The target is a gas vesicle protein from an unclassified Mesorhizobium.

Target sequence: MDDQSQNEAARSAIEDRTDAFIRSLAEYANGAGLGVGITVLSHGMLVSGITMSNVDFFKQAKDKWSEATPLNGASEVAEDAKKLLLGHADNMMQLMRDFNAKGRDQDPPDFDLPVYLHLQDARIMAPGQPSIKVDYWRCRIDQISGFTLGQITD

Starting binder: GSYIHTVPMQIKNDDGTYSPAAIVFEDGKIKEAKAKTEKQKKILKSFIKHNFPPSKDKEVEDYIDN

Predicted starting complex, target first:
Amino acid sequence: MDDQSQNEAARSAIEDRTDAFIRSLAEYANGAGLGVGITVLSHGMLVSGITMSNVDFFKQAKDKWSEATPLNGASEVAEDAKKLLLGHADNMMQLMRDFNAKGRDQDPPDFDLPVYLHLQDARIMAPGQPSIKVDYWRCRIDQISGFTLGQITD
Amino acid sequence: GSYIHTVPMQIKNDDGTYSPAAIVFEDGKIKEAKAKTEKQKKILKSFIKHNFPPSKDKEVEDYIDN
């Protein structure tokens, strides 16, 4: 099976298992910076938030990691581990930027099929529980069993 | 009466800030769509064409505020 045939088979498998509109939200968030308020049902819980790009999601994670103080203080080992993690995050973000730019430069835009949906300003809601604000959330699109447009607020 | 549903959106600018955008539906059909810049209007037009295509004889530009 050549690379084009493998890519077509992988795309078809994703399309068979995922909602086309949710894929489009992730595509436009990653490629164009489009944010849309949404509430999704995943693993029996509602997660509410505004769609965001994969790059921006990991930028927020990197920024929080760069501000963190290791539990044992500023030990050389803990600081070396922190630098390694930040470098890996930079590499992942650059790969994501490269993929997103490639799709955005076409007319019409042709974004890669996403596997994950990223949300900012996110809240997790379960029956009989107060909502839990988590700020940022990442979930697999194939684990979303329902959705509605708009954030749910208290 | 008619039912108006506004889907608020935001579009990231080149400087990292977000500008508001929206699609307004009336009775399940797109009535209006707004974005701030021509680049952002291009993004919104592409999104609308893909997800909420207008009727055969209409163009997405008929809904974007000029």

Every structure and binding outcome here comes from a computer model's assessment of the interface, not from measurement.

## Round 1: K12Q

The first change is K12Q, and predicted binding holds. In the binder's first strand, Lys12 forms a salt bridge with target Asp56 and a backbone hydrogen bond with target Gly33. Glutamine keeps the backbone bond and hydrogen-bonds to Asp56, so a neutral partner appears sufficient. The starting design remains the parent.

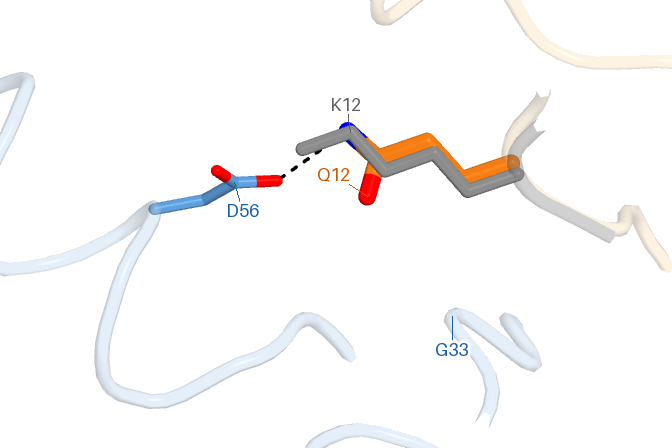
K12Q near target Gly33 and Asp56, with the old side chain gray, the new one orange and target residues blue. Each close-up shows one of several predicted models, with close polar atoms joined by dashes; the text counts only contacts that most of the models share.

## Round 2: N51A

N51A yields a binder predicted to be tighter. Asn51, in the binder's first helix, rests against target Phe21 and hydrogen-bonds to target Ser24. Alanine keeps only the Phe21 contact, but binder Phe47 and His50 now reach Ser24, while binder Val7 loses target Leu149. The smaller side chain may let the helix settle closer. This variant becomes the parent.

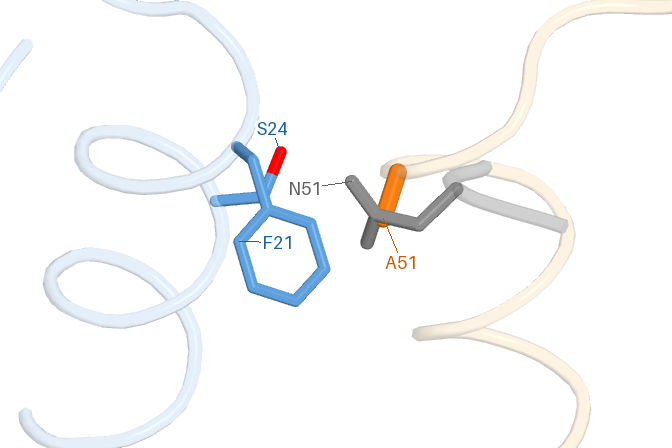
N51A beside target Phe21 and Ser24.

## Round 3: L44F

With L44F applied, binding is expected to fall sharply. Leu44, in the same helix, only grazes target Leu34. Phenylalanine packs against that residue, but binder Ile11 loses its own contact with it, suggesting that the ring disturbs an existing fit. The parent is kept.

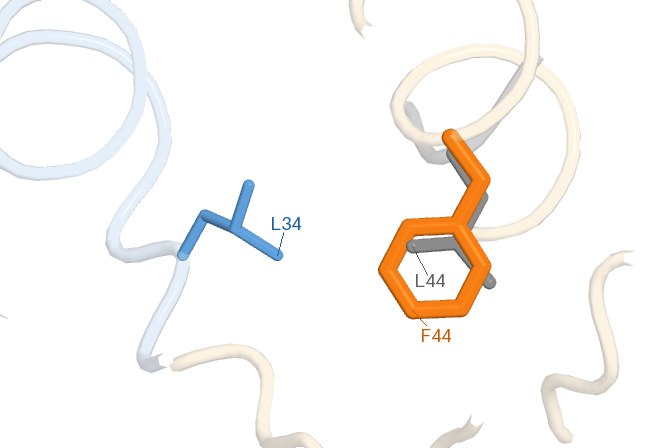
L44F beside target Leu34.

## Round 4: A51G

Next comes A51G, and predicted binding worsens greatly. Glycine lacks the methyl group that meets target Phe21 and merely brushes target Ser24. The binder shifts, and its Ile11, Ser46 and His50 each lose an interaction. Alanine, which stays, probably offers both a compact contact and a steadier helix.

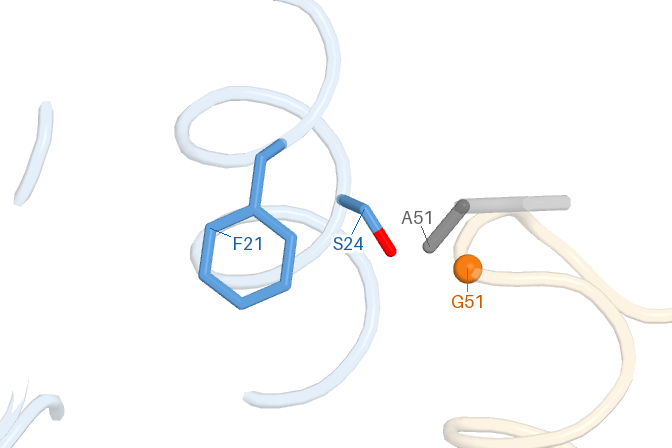
A51G near target Phe21 and Ser24.

## Round 5: M9L

M9L gives a much looser binder in the model. Leucine at this first-strand position touches target Leu34 and Val36 just as methionine does, and binder Val7 regains target Leu149. These contacts do not explain the loss, although a bulky, branched side chain may fit poorly here. The change is dropped.

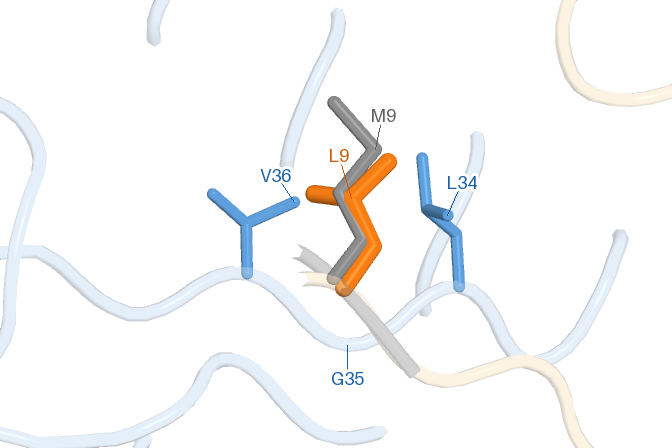
M9L beside target Leu34, Gly35 and Val36.

## Round 6: F52I

With F52I in place, predicted binding is reduced. Phe52, in the loop after the binder's first helix, lies against target Phe21, whereas isoleucine makes no lasting contact. The shorter side chain presumably cannot replace the pairing of two aromatic rings. Phe52 is retained.

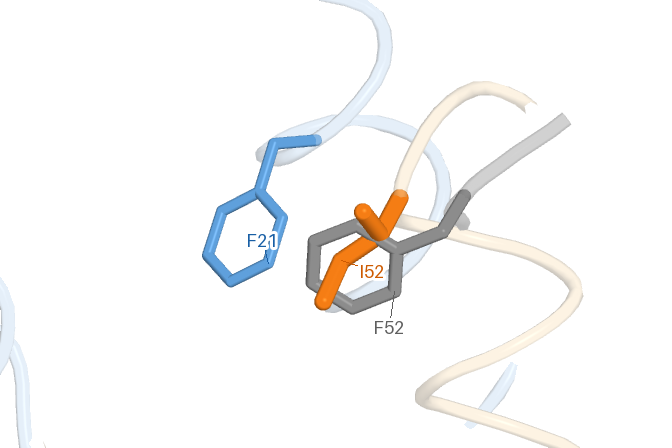
F52I near target Phe21.

## Round 7: Q10K

The change here is Q10K, and modelled binding worsens. Lysine preserves the binder strand's backbone hydrogen bond with target Gly35 and adds a salt bridge with target Asp121, while binder His5, Val7 and Pro8 gain contacts. However, position 10 no longer packs against Gly35, and binder Met9 loses target Leu34. Close fit along the strand may matter more than the added charge pair. Gln10 stays.

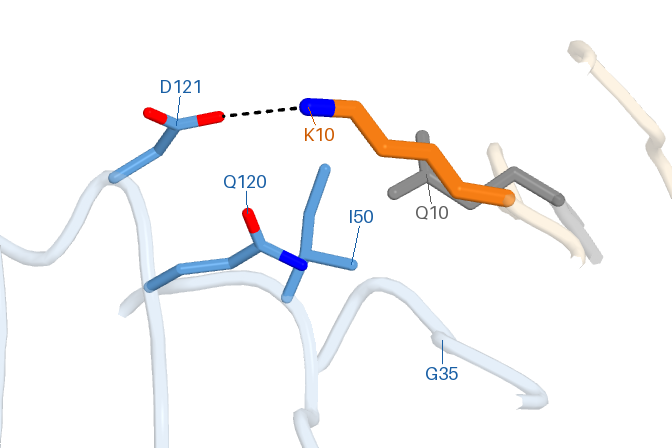
Q10K among target Gly35, Ile50, Gln120 and Asp121.

## Round 8: F47L

F47L produces a far weaker predicted binder. From the binder's first helix, Phe47 touches target Phe21, Ser24, Leu25, Tyr28 and Leu34. Leucine keeps the middle three but loses Phe21 and Leu34, and binder Ser46 stops packing against Tyr28. The full ring seems necessary to span this largely hydrophobic patch, and the parent stands.

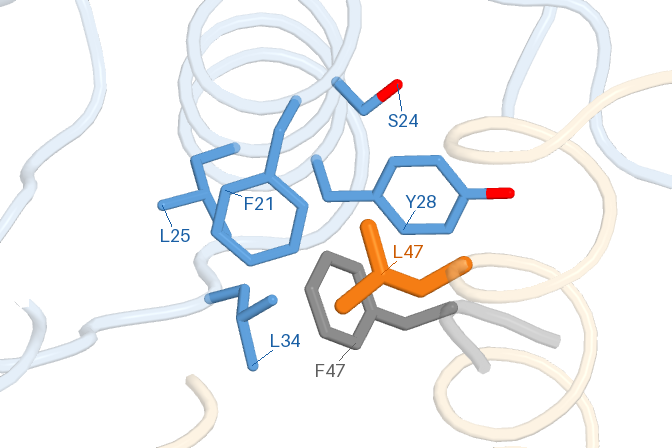
F47L among target Phe21, Ser24, Leu25, Tyr28 and Leu34.

## Round 9: S46I

With S46I applied, binding is expected to decline. Binder Ser46 lies against target Tyr28 and hydrogen-bonds to it through both side chain and backbone. Isoleucine, which has no hydroxyl, gives up these interactions and touches target Pro109 instead, while binder Ile11 loses target Leu34. A small polar residue appears better suited, and serine is kept.

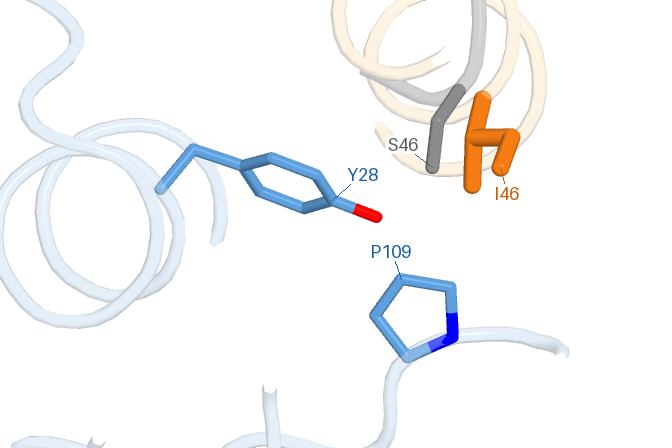
S46I near target Tyr28 and Pro109.

## Round 10: P8W, K12T and F47I

This round combines P8W, K12T and F47I, and predicted binding worsens greatly. In the parent, Pro8 has no lasting target contact, Lys12 pairs with target Asp56, and Phe47 fills the hydrophobic patch. The variant cannot be placed reliably on the target, so its contacts are unknown. Losing the ring is a plausible cause, given round 8, but the changes cannot be separated. None is kept.

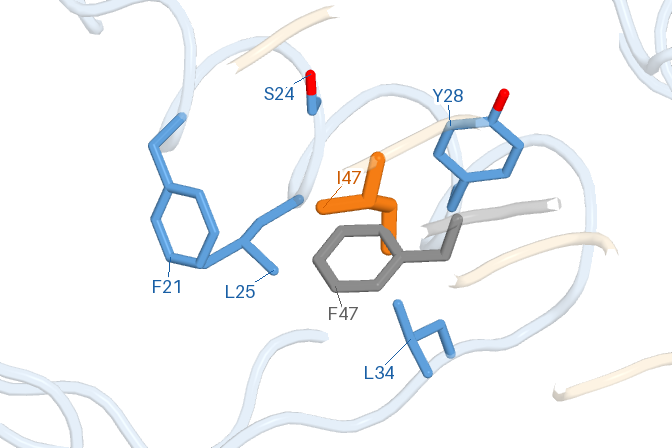
F47I with target Phe21, Ser24, Leu25, Tyr28 and Leu34.

## Round 11: M9D and I43M

M9D and I43M together yield a much looser predicted binder. Asp9 hydrogen-bonds to the target backbone at Gly35 and Gly37 and still touches Val36, but loses Leu34. In the binder's helix, Met43 keeps target Ala32 and trades Tyr28 for Pro109. A charge beside hydrophobic residues may be costly, although either change could be responsible. Both are discarded.

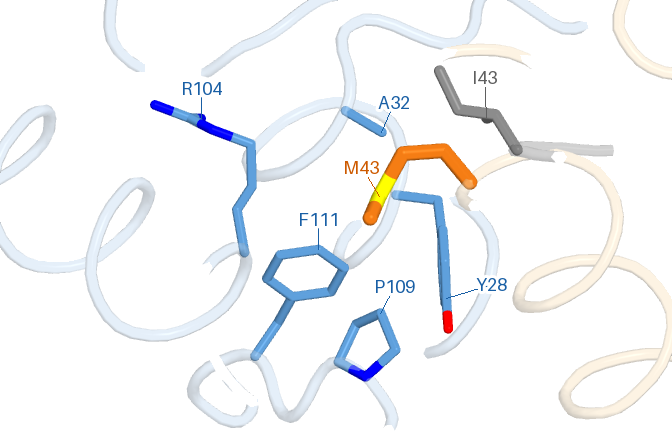
I43M among target Tyr28, Ala32, Arg104, Pro109 and Phe111.

## Round 12: H5L, P8N and I64K

With H5L, P8N and I64K applied, predicted binding is maintained. Binder positions 5 and 8 lie in the first strand and 64 in the second helix, and none holds a steady target contact before or after. Binder Ser46 picks up target Pro109 without evident benefit. The parent is unchanged.

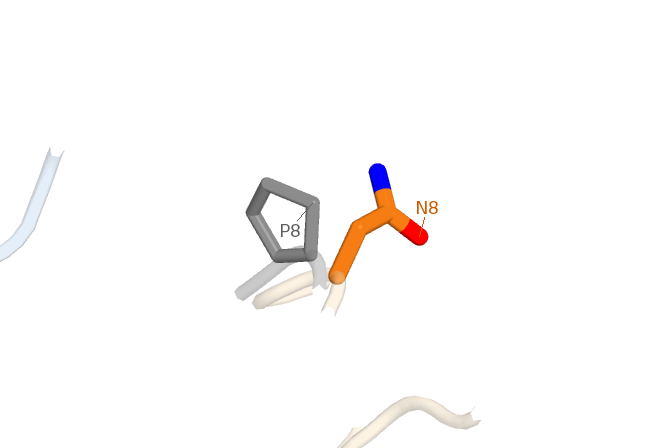
P8N, with no target residue close enough to draw.

## Round 13: F47A

Now the change is F47A, and modelled binding falls steeply. Alanine touches target Tyr28 and makes a backbone hydrogen bond to Ser24, but cannot reach Phe21, Leu25 or Leu34. Binder His50 also loses Ser24. New contacts from binder Val7 and Leu44 apparently cannot compensate for the missing ring, so Phe47 stays.

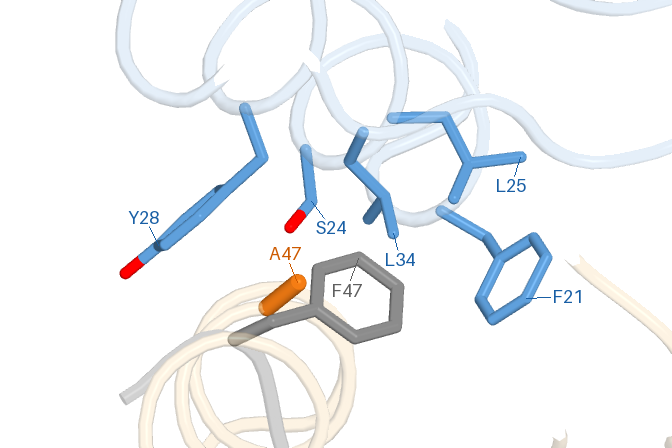
F47A among target Phe21, Ser24, Leu25, Tyr28 and Leu34.

## Round 14: M9A and H50K

M9A and H50K yield a tighter binder in the prediction. Ala9 only skims target Leu34 and Val36, where methionine packs against them, and binder Val7 regains target Leu149. In the helix, His50 hydrogen-bonds to target Ser24 and Glu27 and lies against Ser24 and Tyr28; lysine replaces all this with a salt bridge to Glu27. Less crowding along the strand or the new charge pair could explain the gain. This variant becomes the parent.

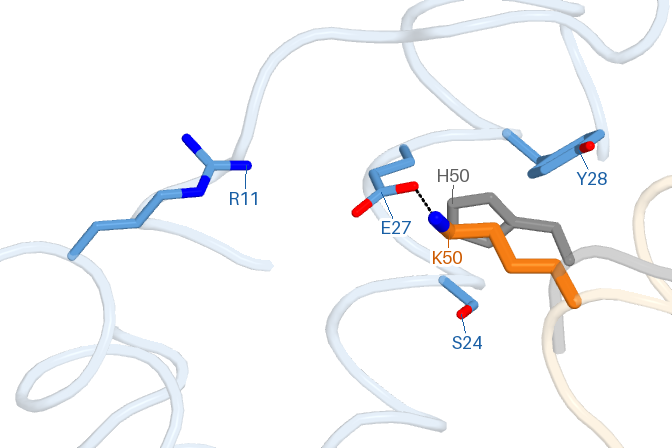
H50K near target Arg11, Ser24, Glu27 and Tyr28.

## Round 15: Q10I and K12Y

With Q10I and K12Y applied, binding is expected to drop sharply. Ile10 keeps the backbone bond to target Gly35 but loses glutamine's contact with target Ile50. Tyr12 still touches target Gly33, yet forfeits both the backbone bond there and the salt bridge to Asp56. Binder Ile11 also loses target Leu34. Together the changes seem to loosen the strand pairing, and neither is kept.

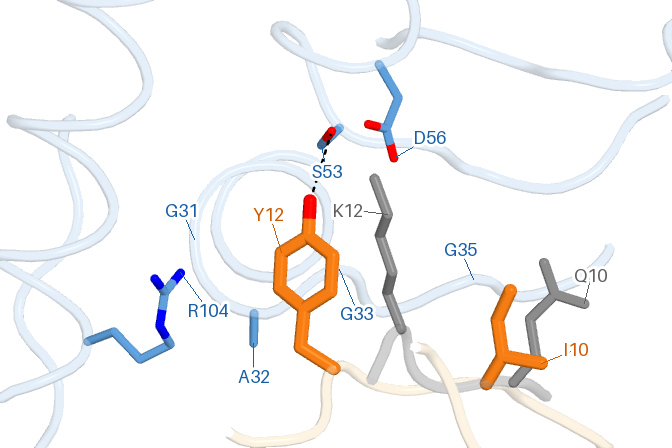
Q10I and K12Y near target Gly31, Ala32, Gly33, Gly35, Ser53, Asp56 and Arg104.

## Round 16: E32K, S55I and Y63I

The changes are E32K, S55I and Y63I, and predicted binding improves. They lie in the binder's third strand, a loop and the second helix, respectively, and have no steady target contact before or after. Target Tyr28 gains a contact with binder Lys50 and loses one with Ile43. The contacts offer no clear explanation, so the effect may be indirect. All three pass into the new parent.

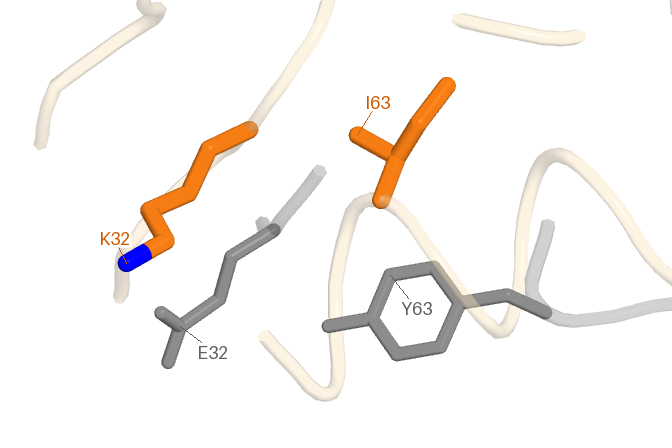
E32K and Y63I, with no target residue close enough to draw.

## Round 17: Y18R and F47E

Y18R and F47E give a far looser predicted binder. Tyr18, in the binder's second strand, hydrogen-bonds to target Gln120 in the parent, and Phe47 covers the hydrophobic patch. The variant has no dependable bound arrangement. Burying glutamate in that patch would be unfavorable, but a contribution from Arg18 cannot be excluded. The parent is retained.

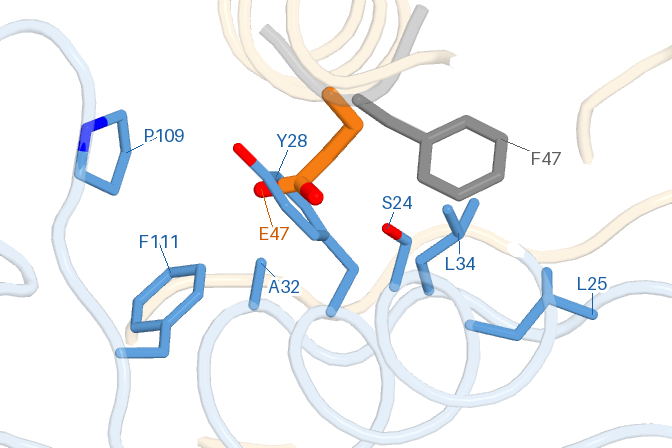
F47E, laid onto the parent's pose, near target Ser24, Leu25, Tyr28, Ala32, Leu34, Pro109 and Phe111.

## Round 18: K50H

With K50H applied, predicted binding is essentially unchanged. Histidine exchanges the salt bridge with target Glu27 for hydrogen bonds to Ser24 and Glu27, and packs against Ser24 as well as Tyr28. Since either residue serves, M9A is the likelier source of the gain in round 14, although this comparison uses a later parent. Lys50 stays.

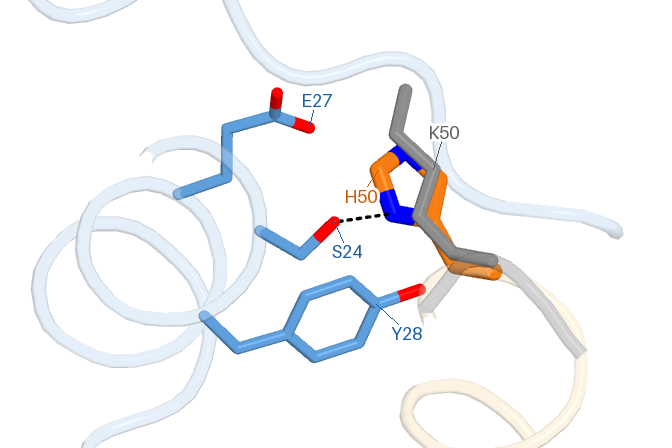
K50H beside target Ser24, Glu27 and Tyr28.

## What the target favors

The best design is the parent from round 16, carrying M9A, E32K, H50K, N51A, S55I and Y63I. It is predicted to bind far better than the starting design, with a confidently modelled interface.

Final binder: GSYIHTVPAQIKNDDGTYSPAAIVFEDGKIKKAKAKTEKQKKILKSFIKKAFPPIKDKEVEDIIDN

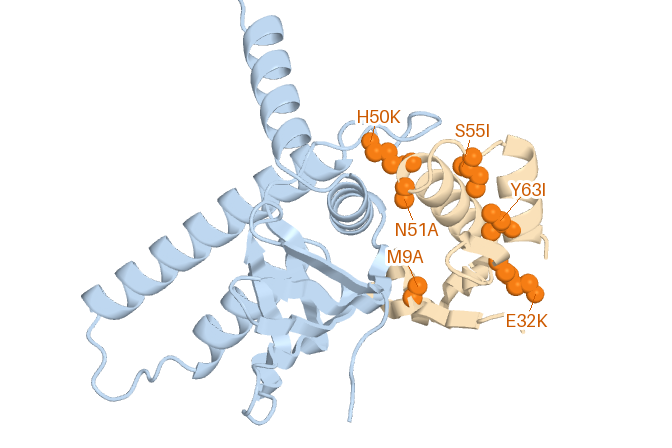
The final complex, with the target pale blue, the binder pale orange and side chains that differ from the start as orange spheres.

The predictions favor a binder that grips two adjoining surfaces. Along the target's strand, binder Pro8, Gln10 and Lys12 make backbone hydrogen bonds with Gly37, Gly35 and Gly33. Binder Ile11 covers target Leu34, while His5, Val7 and Phe25 meet target Leu149. The preferred side chains are a small one at position 9, glutamine at 10, and lysine or glutamine at 12 to engage target Asp56.

Against the target's helix, the predictions favor phenylalanine at binder position 47, spanning target Phe21 to Leu34, and another at 52 beside Phe21. Alanine suits position 51, serine at 46 bonds to target Tyr28, and lysine or histidine at 50 partners target Glu27.

The changes to avoid, by these predictions, are shrinking either phenylalanine, adding bulk at 44 or 46, and placing leucine at 9, lysine at 10 or glycine at 51. Charges facing the hydrophobic surfaces also look unfavorable, although they appear only in combination with other changes.